The target is an acyl carrier protein from Hyphomicrobiales, one of a family of small proteins that carry acyl chains between enzymes. The binder is a 63-residue miniprotein. Nothing described here has been made or tested in a laboratory: the structures and the effects on binding are all computed predictions.

Target sequence: MNFADYLEQVCAAIAVLWPTRRGVTPERFICFGADSLGVDGDDAVDLLMHLRKRFGTSFEQFPYDRYFGPEAGPPLGFLWKWLTGRPLEKLTVRDLARYMWNERQSLGH

Starting design: SPDMDLSPIIATLRRMIRRQAARLARSPTAFARAKYDQLRRMLPKLLRLRREQDRARGRGPGR

Predicted structure:
């Protein structure tokens, strides 16, 4: 199995949880970013748990805080941004699949 | 706002922390711990803000 096949499987797996009209493509942002899937907070934990279960990725070294915040709508979402001041970084579906692939390769899969 | 009641917001955050702690206990993954830590970091900030509001409101008659 090559990365392109793996990426296709990751897209399909994400689409099971978040079926969207535009589909889950490698270029789509997961949380922060234009036209993102809007996956944050509890949804982000659910996503990573789902991918861990299906692909075996541990996510032990995954920089969660870089990409996701708390899933509190107003007012906690506002207060989180106001109190922390740290912008989230963008993460695409391809970026996430690349992390998972690299973890898999480092473990001899 | 200076009129925002933080008490129900703090109560909500405490419930979220409890829920995430239970989730973390059942599935102790690094990302579940990271979310728990995010939530826990908010609590002292909100408690501090509420104390500041309470002091400002109790400064004296006619304010």
């Amino acid at each position: 199995m090559n990365f392109a096949d793996y990426l296709e499987q990751v897209c399909a797996a994400i689409a099971v949880l978040w079926p969207t009209r535009r589909g889950v493509t490698p270029e789509r942002f997961i949380c922060f970013g234009a036209d993102s899937l809007g996956v944050d907070g509890d949804d982000a934990v659910d996503l990573l748990m789902h991918l861990r279960k299906r692909f075996g990725t541990s996510f032990e070294q995954f920089p969660y805080d870089r990409y996701f915040g708390p899933e509190a709508g107003p007012p906690l979402g506002f207060l989180w941004k106001w109190l922390t001041g740290r912008p989230l970084e963008k993460l695409t579906v391809r970026d996430l699949a690349r992390y998972m692939w690299n973890e898999r390769q480092s473990l001899g899969h | 706002s200076p009129d925002m009641d933080l008490s129900p917001i703090i109560a909500t955050l405490r419930r979220m922390i409890r829920r995430q702690a239970a989730r973390l206990a059942r599935s102790p993954t690094a990302f579940a711990r990271a979310k728990y830590d995010q939530l826990r970091r908010m609590l002292p900030k909100l408690l501090r803000l509420r104390r500041e509001q309470d002091r400002a409101r109790g400064r004296g008659p006619g304010r």

In the starting model, two binder helices joined by a short loop lie against the target. Helix 1 places Ile9 on the target's Pro75, Leu76 and Leu79, while Arg23, further along, forms salt bridges with the target's Asp42 and Asp46. Helix 2 begins with Phe31, set among Val45, Leu48, Met49, Arg52, Phe59 and Tyr64 of the target. It then runs past target residues Asp65, Pro70 and Trp80, and ends near Trp82 and Leu83. This is the first working design. Each round mutates the current working design, and a variant replaces it only if its predicted binding is better.

## Round 1: I9R/Q20F/L39A

What happens when helix 1 takes an arginine at position 9 and a phenylalanine at 20, while Leu39 on helix 2 shrinks to alanine?

The trio is predicted to diminish binding sharply, so the starting design remains the working design. The model finds no placement it trusts, which leaves no new contacts to read. Before the change, Ile9 sits on the target's Pro75, Leu76 and Leu79, Leu39 touches Pro70, and Gln20 only grazes Asp42. A charged arginine is probably a poor match for that greasy patch, but the three mutations can't be separated.

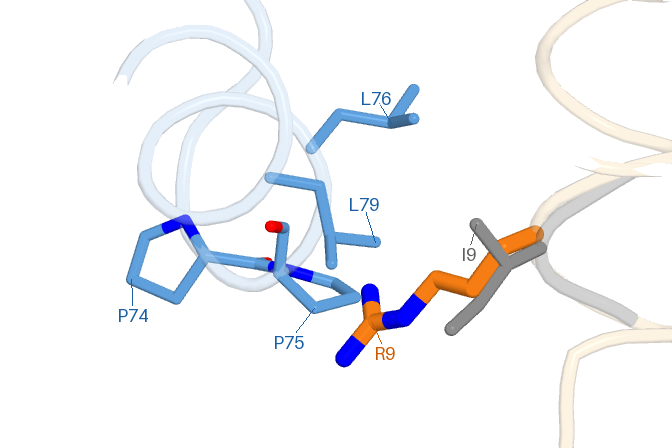
I9R laid onto the earlier design's pose, with the old side chain gray, the new one orange and the target's Pro74, Pro75, Leu76 and Leu79 blue. Here and below, any dashes link polar atoms that lie close in one sampled model; the description keeps to bonds found in a majority of the models.

## Round 2: I9V/F31E/L39E

Can position 9 lose a little bulk while Phe31 and Leu39, both on helix 2, become glutamates?

Predicted binding hardly moves, and the working design stays. Val9 keeps the target's Pro75 and Leu79 but loses Leu76. Glu31 gives up Val45, Phe59 and Tyr64, yet holds Leu48 and Met49, hydrogen-bonds to the backbone of Met49 and forms a salt bridge with Arg52. Those polar contacts may offset the lost aromatic packing. Glu39 trades Pro70 for a spot near the target's Glu71, where like charges meet.

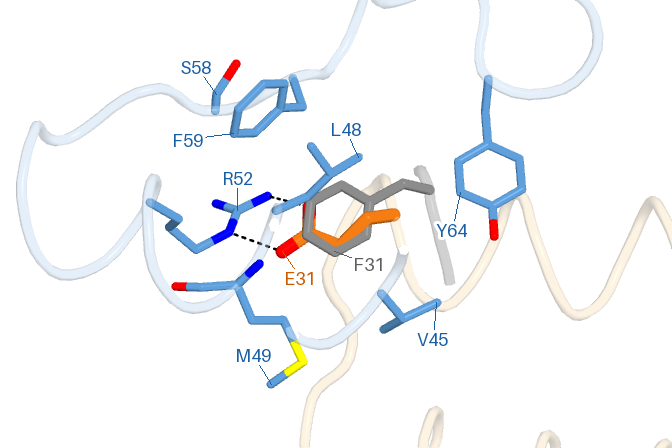
F31E beside the target's Val45, Leu48, Met49, Arg52, Ser58, Phe59 and Tyr64.

## Round 3: S27E/K35H

What if the loop's Ser27 becomes glutamate and Lys35, on helix 2, becomes histidine?

The pair is predicted to boost binding, and it becomes the new working design. Ser27 touches only the target's Met49; Glu27 keeps that contact and adds a salt bridge with Lys53. Lys35 has a salt bridge with Asp42, which His35 replaces with a hydrogen bond while still packing on Gly41, Val45 and Tyr64 and reaching Pro70. Arg23 loses its salt bridge with Asp42, though Gln20 now hydrogen-bonds there. The new opposite-charge pairing at position 27 may help, but the two mutations came together.

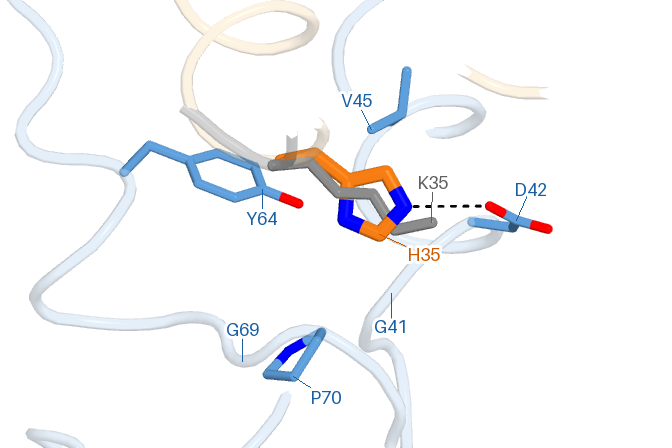
K35H beside the target's Gly41, Asp42, Val45, Tyr64, Gly69 and Pro70.

## Round 4: S1P/M42F

Does a proline at the binder's first residue, with phenylalanine for Met42 on helix 2, change the picture?

Not noticeably: predicted binding is about level, and neither mutation is kept. Ser1 has no steady contact, whereas Pro1 rests on the target's Trp82, and neighboring Pro2 gains Leu79 and Trp82. Phe42 keeps Met42's contacts with Pro70 and Trp80 and adds Leu76 and Leu79. Against this, Lys45 and Leu46 both let go of Leu83. The gains and losses may roughly cancel.

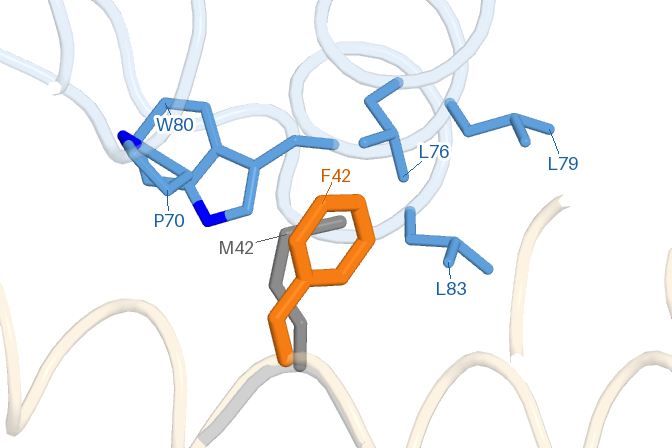
M42F beside the target's Pro70, Leu76, Leu79, Trp80 and Leu83.

## Round 5: Q38L/R41E

On helix 2, can Gln38 become a plain leucine while Arg41 flips its charge to glutamate?

The swap leaves predicted binding essentially unchanged, so the working design stands. Gln38 hydrogen-bonds to the target's Asp65 and to the backbone of Phe68; Leu38 loses both bonds but packs on Tyr64, Asp65, Gly69 and Trp80. Arg41's salt bridge with Asp65 disappears, and Glu41 forms one with Arg86 instead, also touching Trp80. One set of plausible contacts seems to stand in for another.

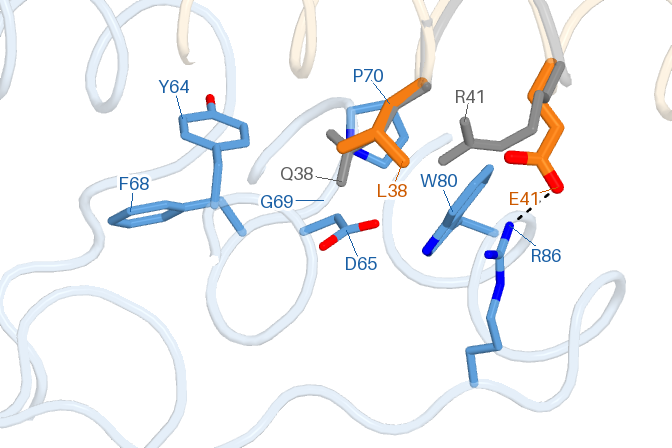
Q38L and R41E beside the target's Tyr64, Asp65, Phe68, Gly69, Pro70, Trp80 and Arg86.

## Round 6: H35F/L39V/L49M

How does helix 2 respond to phenylalanine at 35, valine at 39 and methionine at 49?

Predicted binding drops steeply, and the mutations are set aside. With no reliable pose, only the old contacts can be discussed. His35 packs on the target's Gly41, Val45, Tyr64 and Pro70 and hydrogen-bonds to Asp42; Leu39 touches Pro70 and Leu49 touches Trp82. Phenylalanine has an aromatic ring but nothing to hydrogen-bond to Asp42, which may be part of the cost.

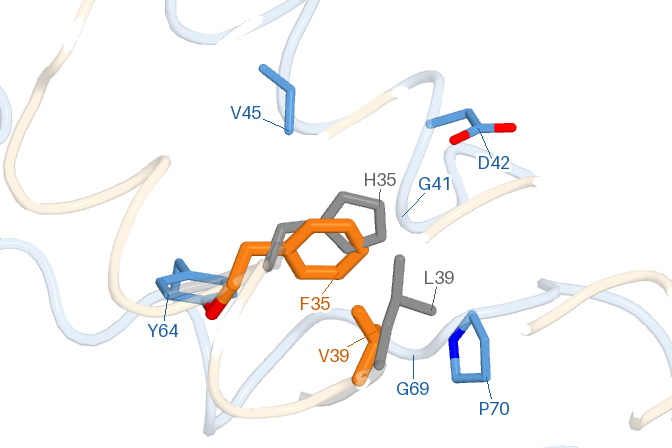
H35F and L39V beside the target's Gly41, Asp42, Val45, Tyr64, Gly69 and Pro70.

## Round 7: I9P/E27S/T29P

What do prolines at 9 in helix 1 and 29 in the loop do, alongside a return to serine at 27?

Together they are predicted to weaken binding greatly, so the working design is untouched. The model again gives no dependable pose. At stake are Ile9's packing on the target's Pro75, Leu76 and Leu79, Thr29's contacts with Met49 and Arg52, and Glu27's salt bridge with Lys53. Serine has no charge to keep that last contact, but the round can't say which mutation matters most.

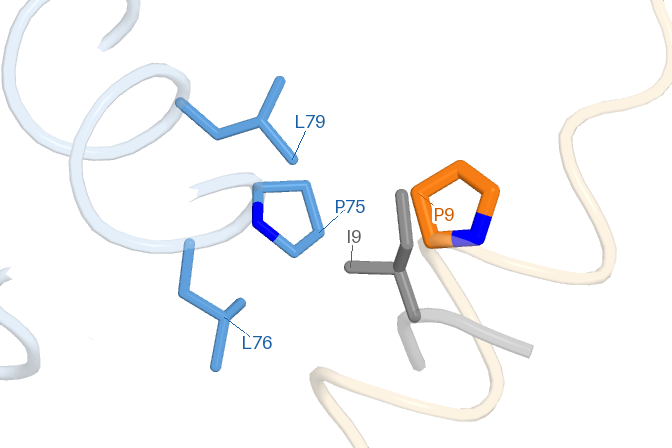
I9P laid onto the earlier design's pose, beside the target's Pro75, Leu76 and Leu79.

## Round 8: S1Y/E27R/L39M

Could tyrosine at 1, arginine at 27 and methionine at 39 serve the interface?

Binding is predicted to diminish, and the working design carries on. Tyr1 does find the target's Phe78. Arg27 still packs on Met49, but the salt bridge with Lys53 is gone, as expected when a positive side chain faces another. Met39 loses Leu39's hold on Pro70, and Thr29 lets go of Arg52.

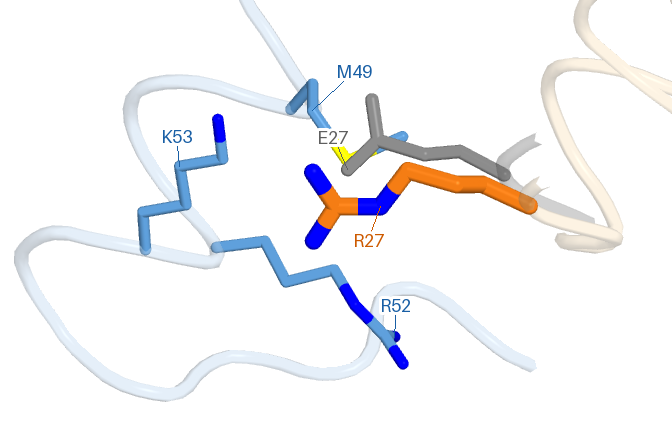
E27R beside the target's Met49, Arg52 and Lys53.

## Round 9: M4L/A34P

What follows from leucine at 4, near the start of the chain, and proline at 34, inside helix 2?

A large predicted loss of binding follows, and neither mutation is adopted. The direct contacts survive: Leu4 still meets the target's Leu79, and Pro34 still meets Tyr64. The damage shows nearby, where Thr29 loses Arg52, Phe31 loses Tyr64 and Met42 loses Pro70. Proline tends to disturb the middle of a helix, which might explain these shifts.

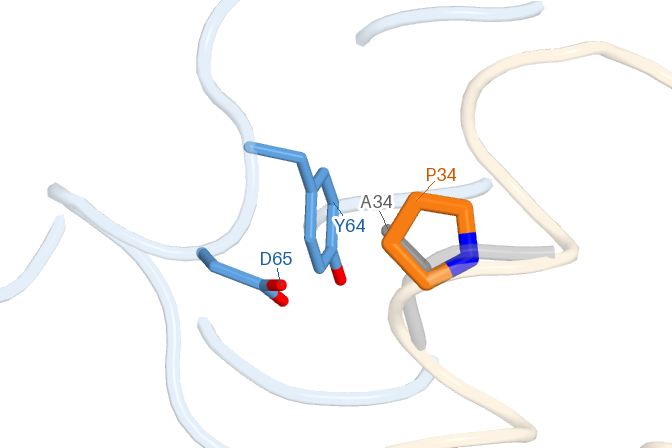
A34P beside the target's Tyr64 and Asp65.

## Round 10: M42F/L46V

If Phe42 returns, this time with Leu46 trimmed to valine, what changes on helix 2?

Very little by prediction, and the working design holds. Phe42 covers the target's Pro70, Leu79, Trp80 and Leu83, more than Met42 did. Val46, being smaller, only grazes Leu83. Elsewhere, Leu13 picks up Leu76 as Met16 drops it, and Gln38 loses Pro70. The wider aromatic contact may be paying for these small losses.

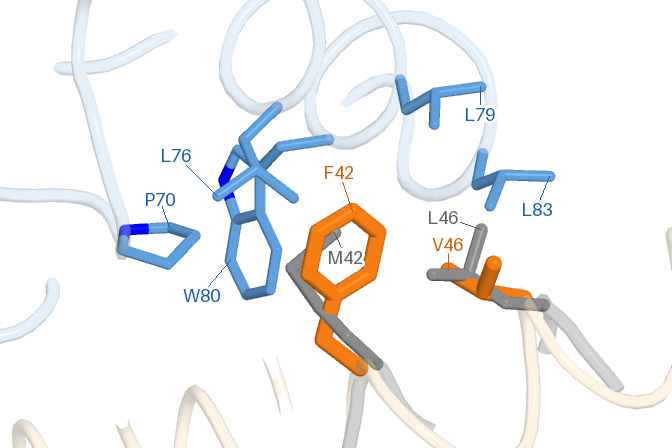
M42F and L46V beside the target's Pro70, Leu76, Leu79, Trp80 and Leu83.

## Round 11: M4L/Q38S/L46A

What if three side chains change at once: leucine at 4, serine at 38 and alanine at 46?

The combination is predicted to diminish binding, so it goes no further. Leu4 loses the target's Leu79. Ser38 gives up the hydrogen bonds to Asp65 and the backbone of Phe68, and merely brushes Pro70 and Trp80. Ala46 has only faint contact with Leu79 and Leu83. Serine and alanine are probably too short to fill the space left behind.

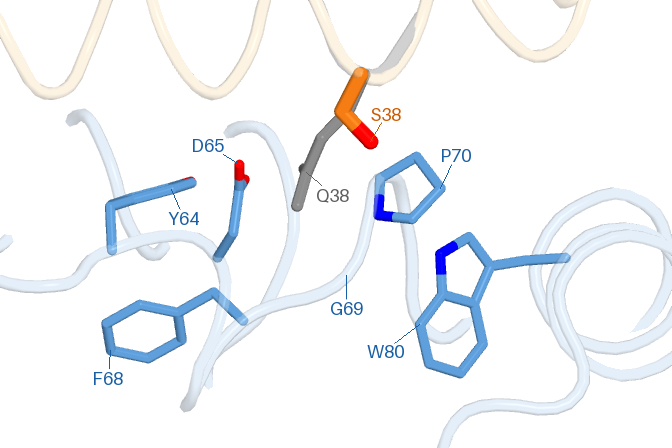
Q38S beside the target's Tyr64, Asp65, Phe68, Gly69, Pro70 and Trp80.

## Round 12: M4A/H35Y

Can tyrosine replace His35 on helix 2 while Met4 is cut back to alanine?

Predicted binding comes out about even, and the working design remains as it was. Tyr35 retains the hydrogen bond to the target's Asp42 and packs on Gly41, Asp42, Val45, Tyr64 and Pro70. Ala4 loses Leu79, Ile9 loses Leu76, and both Gln38 and Leu39 lose Pro70. Like histidine, tyrosine combines a ring with a polar group, which may be why it is tolerated here.

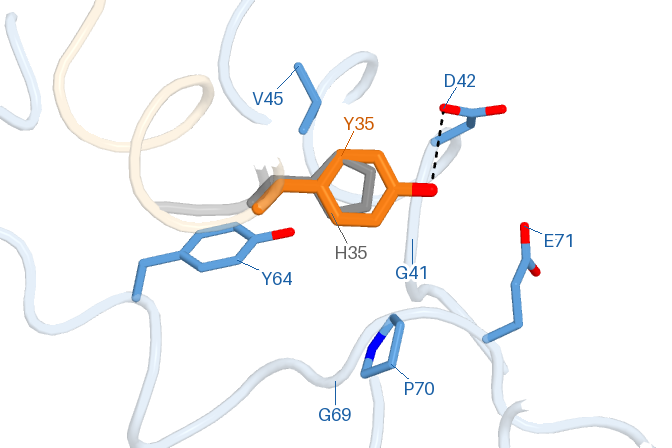
H35Y beside the target's Gly41, Asp42, Val45, Tyr64, Gly69, Pro70 and Glu71.

## Round 13: T12L/E27L/H35G

What becomes of the interface with leucines at 12 and 27 and a bare glycine at 35?

It is predicted to bind far less well, and the mutations are dropped. No pose is trustworthy. His35's packing and its hydrogen bond to the target's Asp42 need a side chain, which glycine lacks; leucine likewise can't keep Glu27's salt bridge with Lys53. Thr12 had only slight contact with Leu76. Any of the three could contribute to the fall.

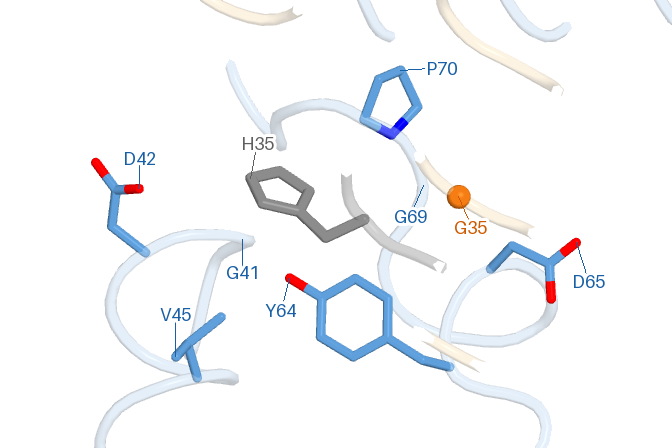
H35G beside the target's Gly41, Asp42, Val45, Tyr64, Asp65, Gly69 and Pro70.

## Round 14: I9P/Q38E/M42F

Proline at 9 and phenylalanine at 42 reappear, now with glutamate at 38: how do they fare together?

This set is predicted to boost binding and becomes the working design. Pro9 keeps all of Ile9's contacts with the target's Pro75, Leu76 and Leu79. Phe42 packs on Pro70, Leu76, Leu79 and Trp80. Glu38 sits awkwardly near Asp65, a like charge, but forms a salt bridge with Arg86 and a hydrogen bond to Trp80. Broader greasy contact from Phe42 may contribute, though M42F made no clear difference in earlier company.

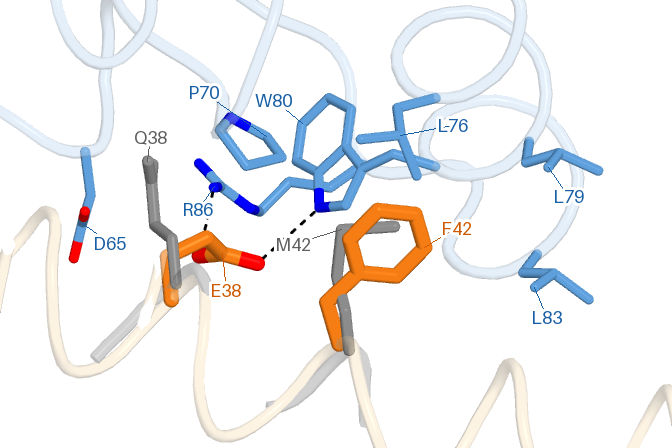
Q38E and M42F beside the target's Asp65, Pro70, Leu76, Leu79, Trp80, Leu83 and Arg86.

## Round 15: L6V/F31Y/L39E

What if Leu6 on helix 1 is trimmed to valine, while helix 2 takes tyrosine at 31 and glutamate at 39?

Predicted binding falls a long way, leaving the working design in place. The pose is too uncertain to interpret. Previously Leu6 packs on the target's Leu79, Leu39 on Pro70, and Phe31 on Val45, Leu48, Met49, Arg52, Phe59 and Tyr64. Tyrosine would bring a polar group into that mostly greasy cluster, but the contacts can't show whether this is the cause.

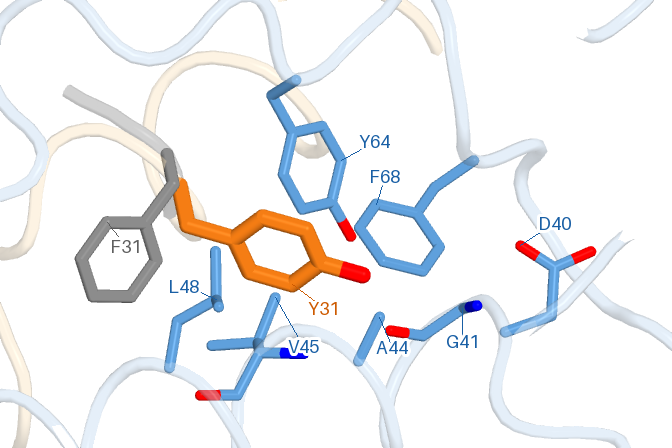
F31Y laid onto the earlier design's pose, beside the target's Asp40, Gly41, Ala44, Val45, Leu48, Tyr64 and Phe68.

## Round 16: S1P/E38L/R41E

Is there room for proline at 1, leucine at 38 and glutamate at 41 in the updated design?

Yes, by prediction: binding improves, and all three mutations are carried forward. Pro1 packs on the target's Trp82, and Pro2 gains Phe78 and Leu79. Leu38 covers Tyr64, Asp65, Gly69, Pro70 and Trp80, while Glu41 takes over the salt bridge with Arg86 that Glu38 had made. Moving the negative charge from 38 to 41 removes the clash of like charges with Asp65, a likely but unproven benefit.

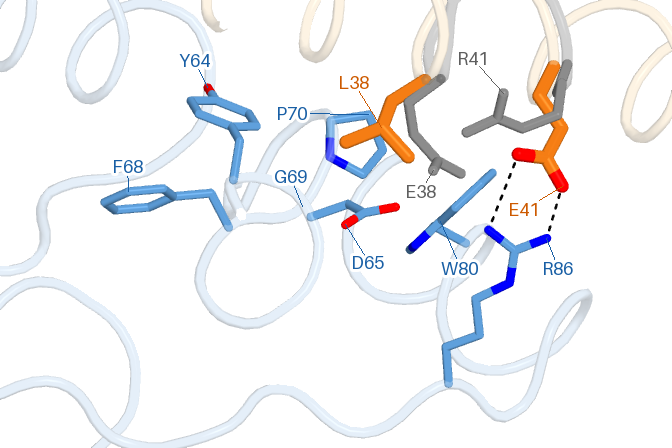
E38L and R41E beside the target's Tyr64, Asp65, Phe68, Gly69, Pro70, Trp80 and Arg86.

## Round 17: E27F/T29L/K45W

How well do larger, greasier side chains suit loop positions 27 and 29 and helix 2 position 45?

Badly, according to the model: binding is predicted to diminish strongly, and the working design stays. Phe27 keeps the target's Met49 but loses Glu27's salt bridge, which now runs to Arg52. Leu29 keeps Arg52 and loses Met49. Trp45, despite its size, barely meets Leu83 and Thr84. His35 also swaps its hydrogen bond to Asp42 for one to the backbone of Pro70. Losing the charge at 27 may matter.

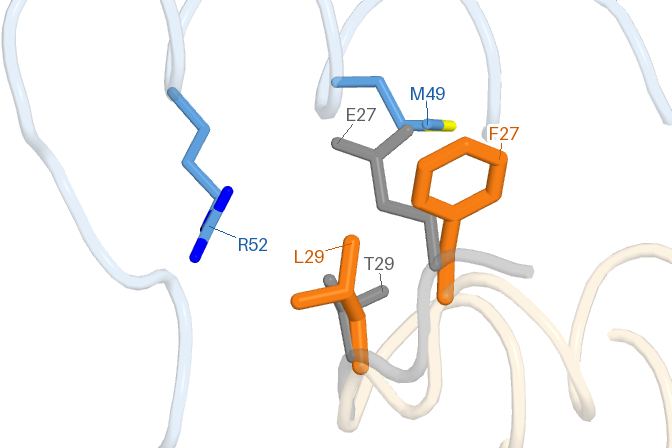
E27F and T29L beside the target's Met49 and Arg52.

## Round 18: P2L/L6F/A34L

Would leucine at 2, phenylalanine at 6 and leucine at 34 fill the interface better?

The prediction is weaker binding, and the mutations are not kept. Leu2 holds the target's Phe78 and Trp82 but loses Leu79. Phe6 still packs on Leu79, and Leu34 on Tyr64. With so much contact preserved, the listed contacts don't explain the decline.

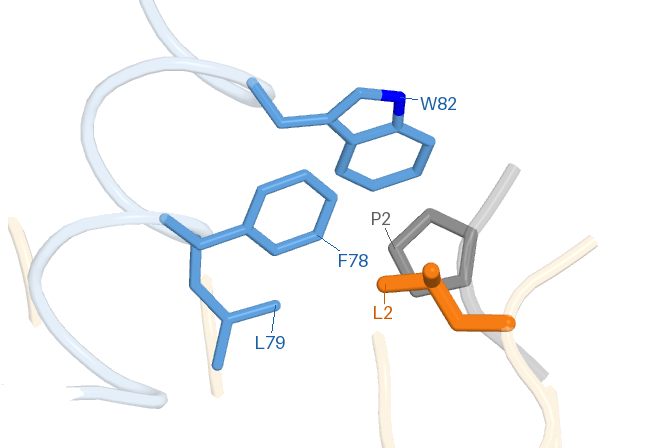
P2L beside the target's Phe78, Leu79 and Trp82.

## Round 19: P9H/A34M

What do histidine at 9 on helix 1 and methionine at 34 on helix 2 bring?

They are predicted to diminish binding, so the working design is unchanged. His9 keeps the target's Pro75 and Leu76 but loses Leu79, and Met34 adds Asp65 to Tyr64. Pro2, Met4 and Thr12 each lose a contact as well, with Phe78, Leu79 and Leu76 respectively. A polar histidine may suit this greasy patch less well than proline.

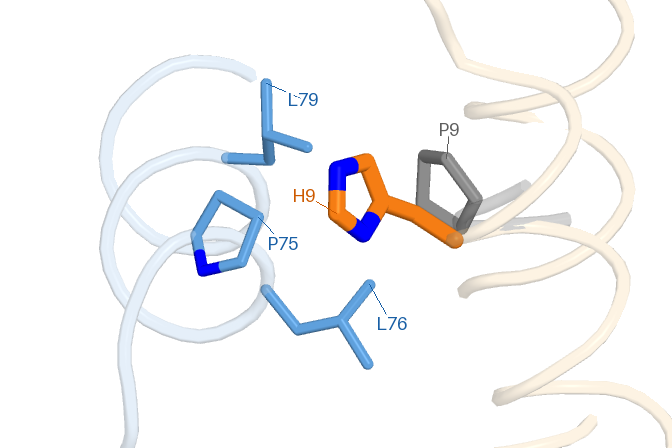
P9H beside the target's Pro75, Leu76 and Leu79.

## What this target wants from a binder

The best design overall is the one adopted in round 16, predicted to bind far better than the start. It carries S1P/I9P/S27E/K35H/Q38L/R41E/M42F.

Final design: PPDMDLSPPIATLRRMIRRQAARLAREPTAFARAHYDLLREFLPKLLRLRREQDRARGRGPGR

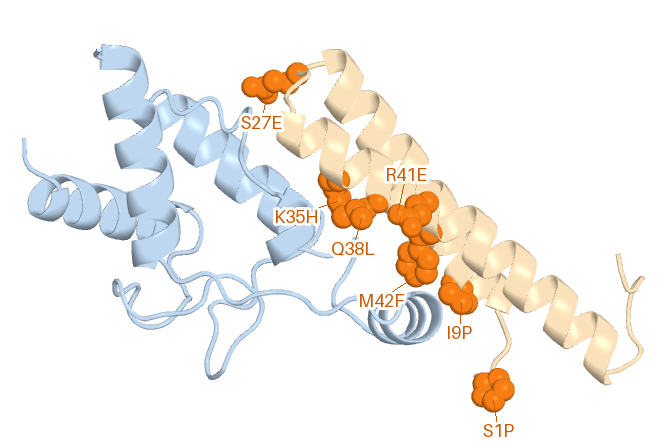
The whole final complex, with the target pale blue, the binder pale orange and the side chains that differ from the start shown as orange spheres.

The predictions favor a greasy face against the target's Pro75, Leu76, Leu79 and Trp80. Position 9 suits proline in the final design, though I9P also appeared in a failed trio; arginine and histidine there came with losses. Phenylalanine at 42 reaches widely, yet was neutral twice before joining a successful set. Proline at 1 adds contact with Trp82.

Charge needs the right partner. Glutamate at 27 sits near the target's Lys53 and Arg52, and every later replacement accompanied a predicted loss. Glutamate at 41 pairs with Arg86, while leucine at 38 lies beside Asp65 without repelling it. At 35, a ring that can also hydrogen-bond to Asp42 looks best: histidine or tyrosine held up, while phenylalanine and glycine appeared in sets that failed.

The predictions also favor leaving Ala34 small, since proline, leucine and methionine there all came with declines. Leu39 is less clear: no replacement helped, but glutamate was once neutral. Phe31 is similarly uncertain. Most mutations arrived in company, so these are leanings to test one at a time, not settled rules.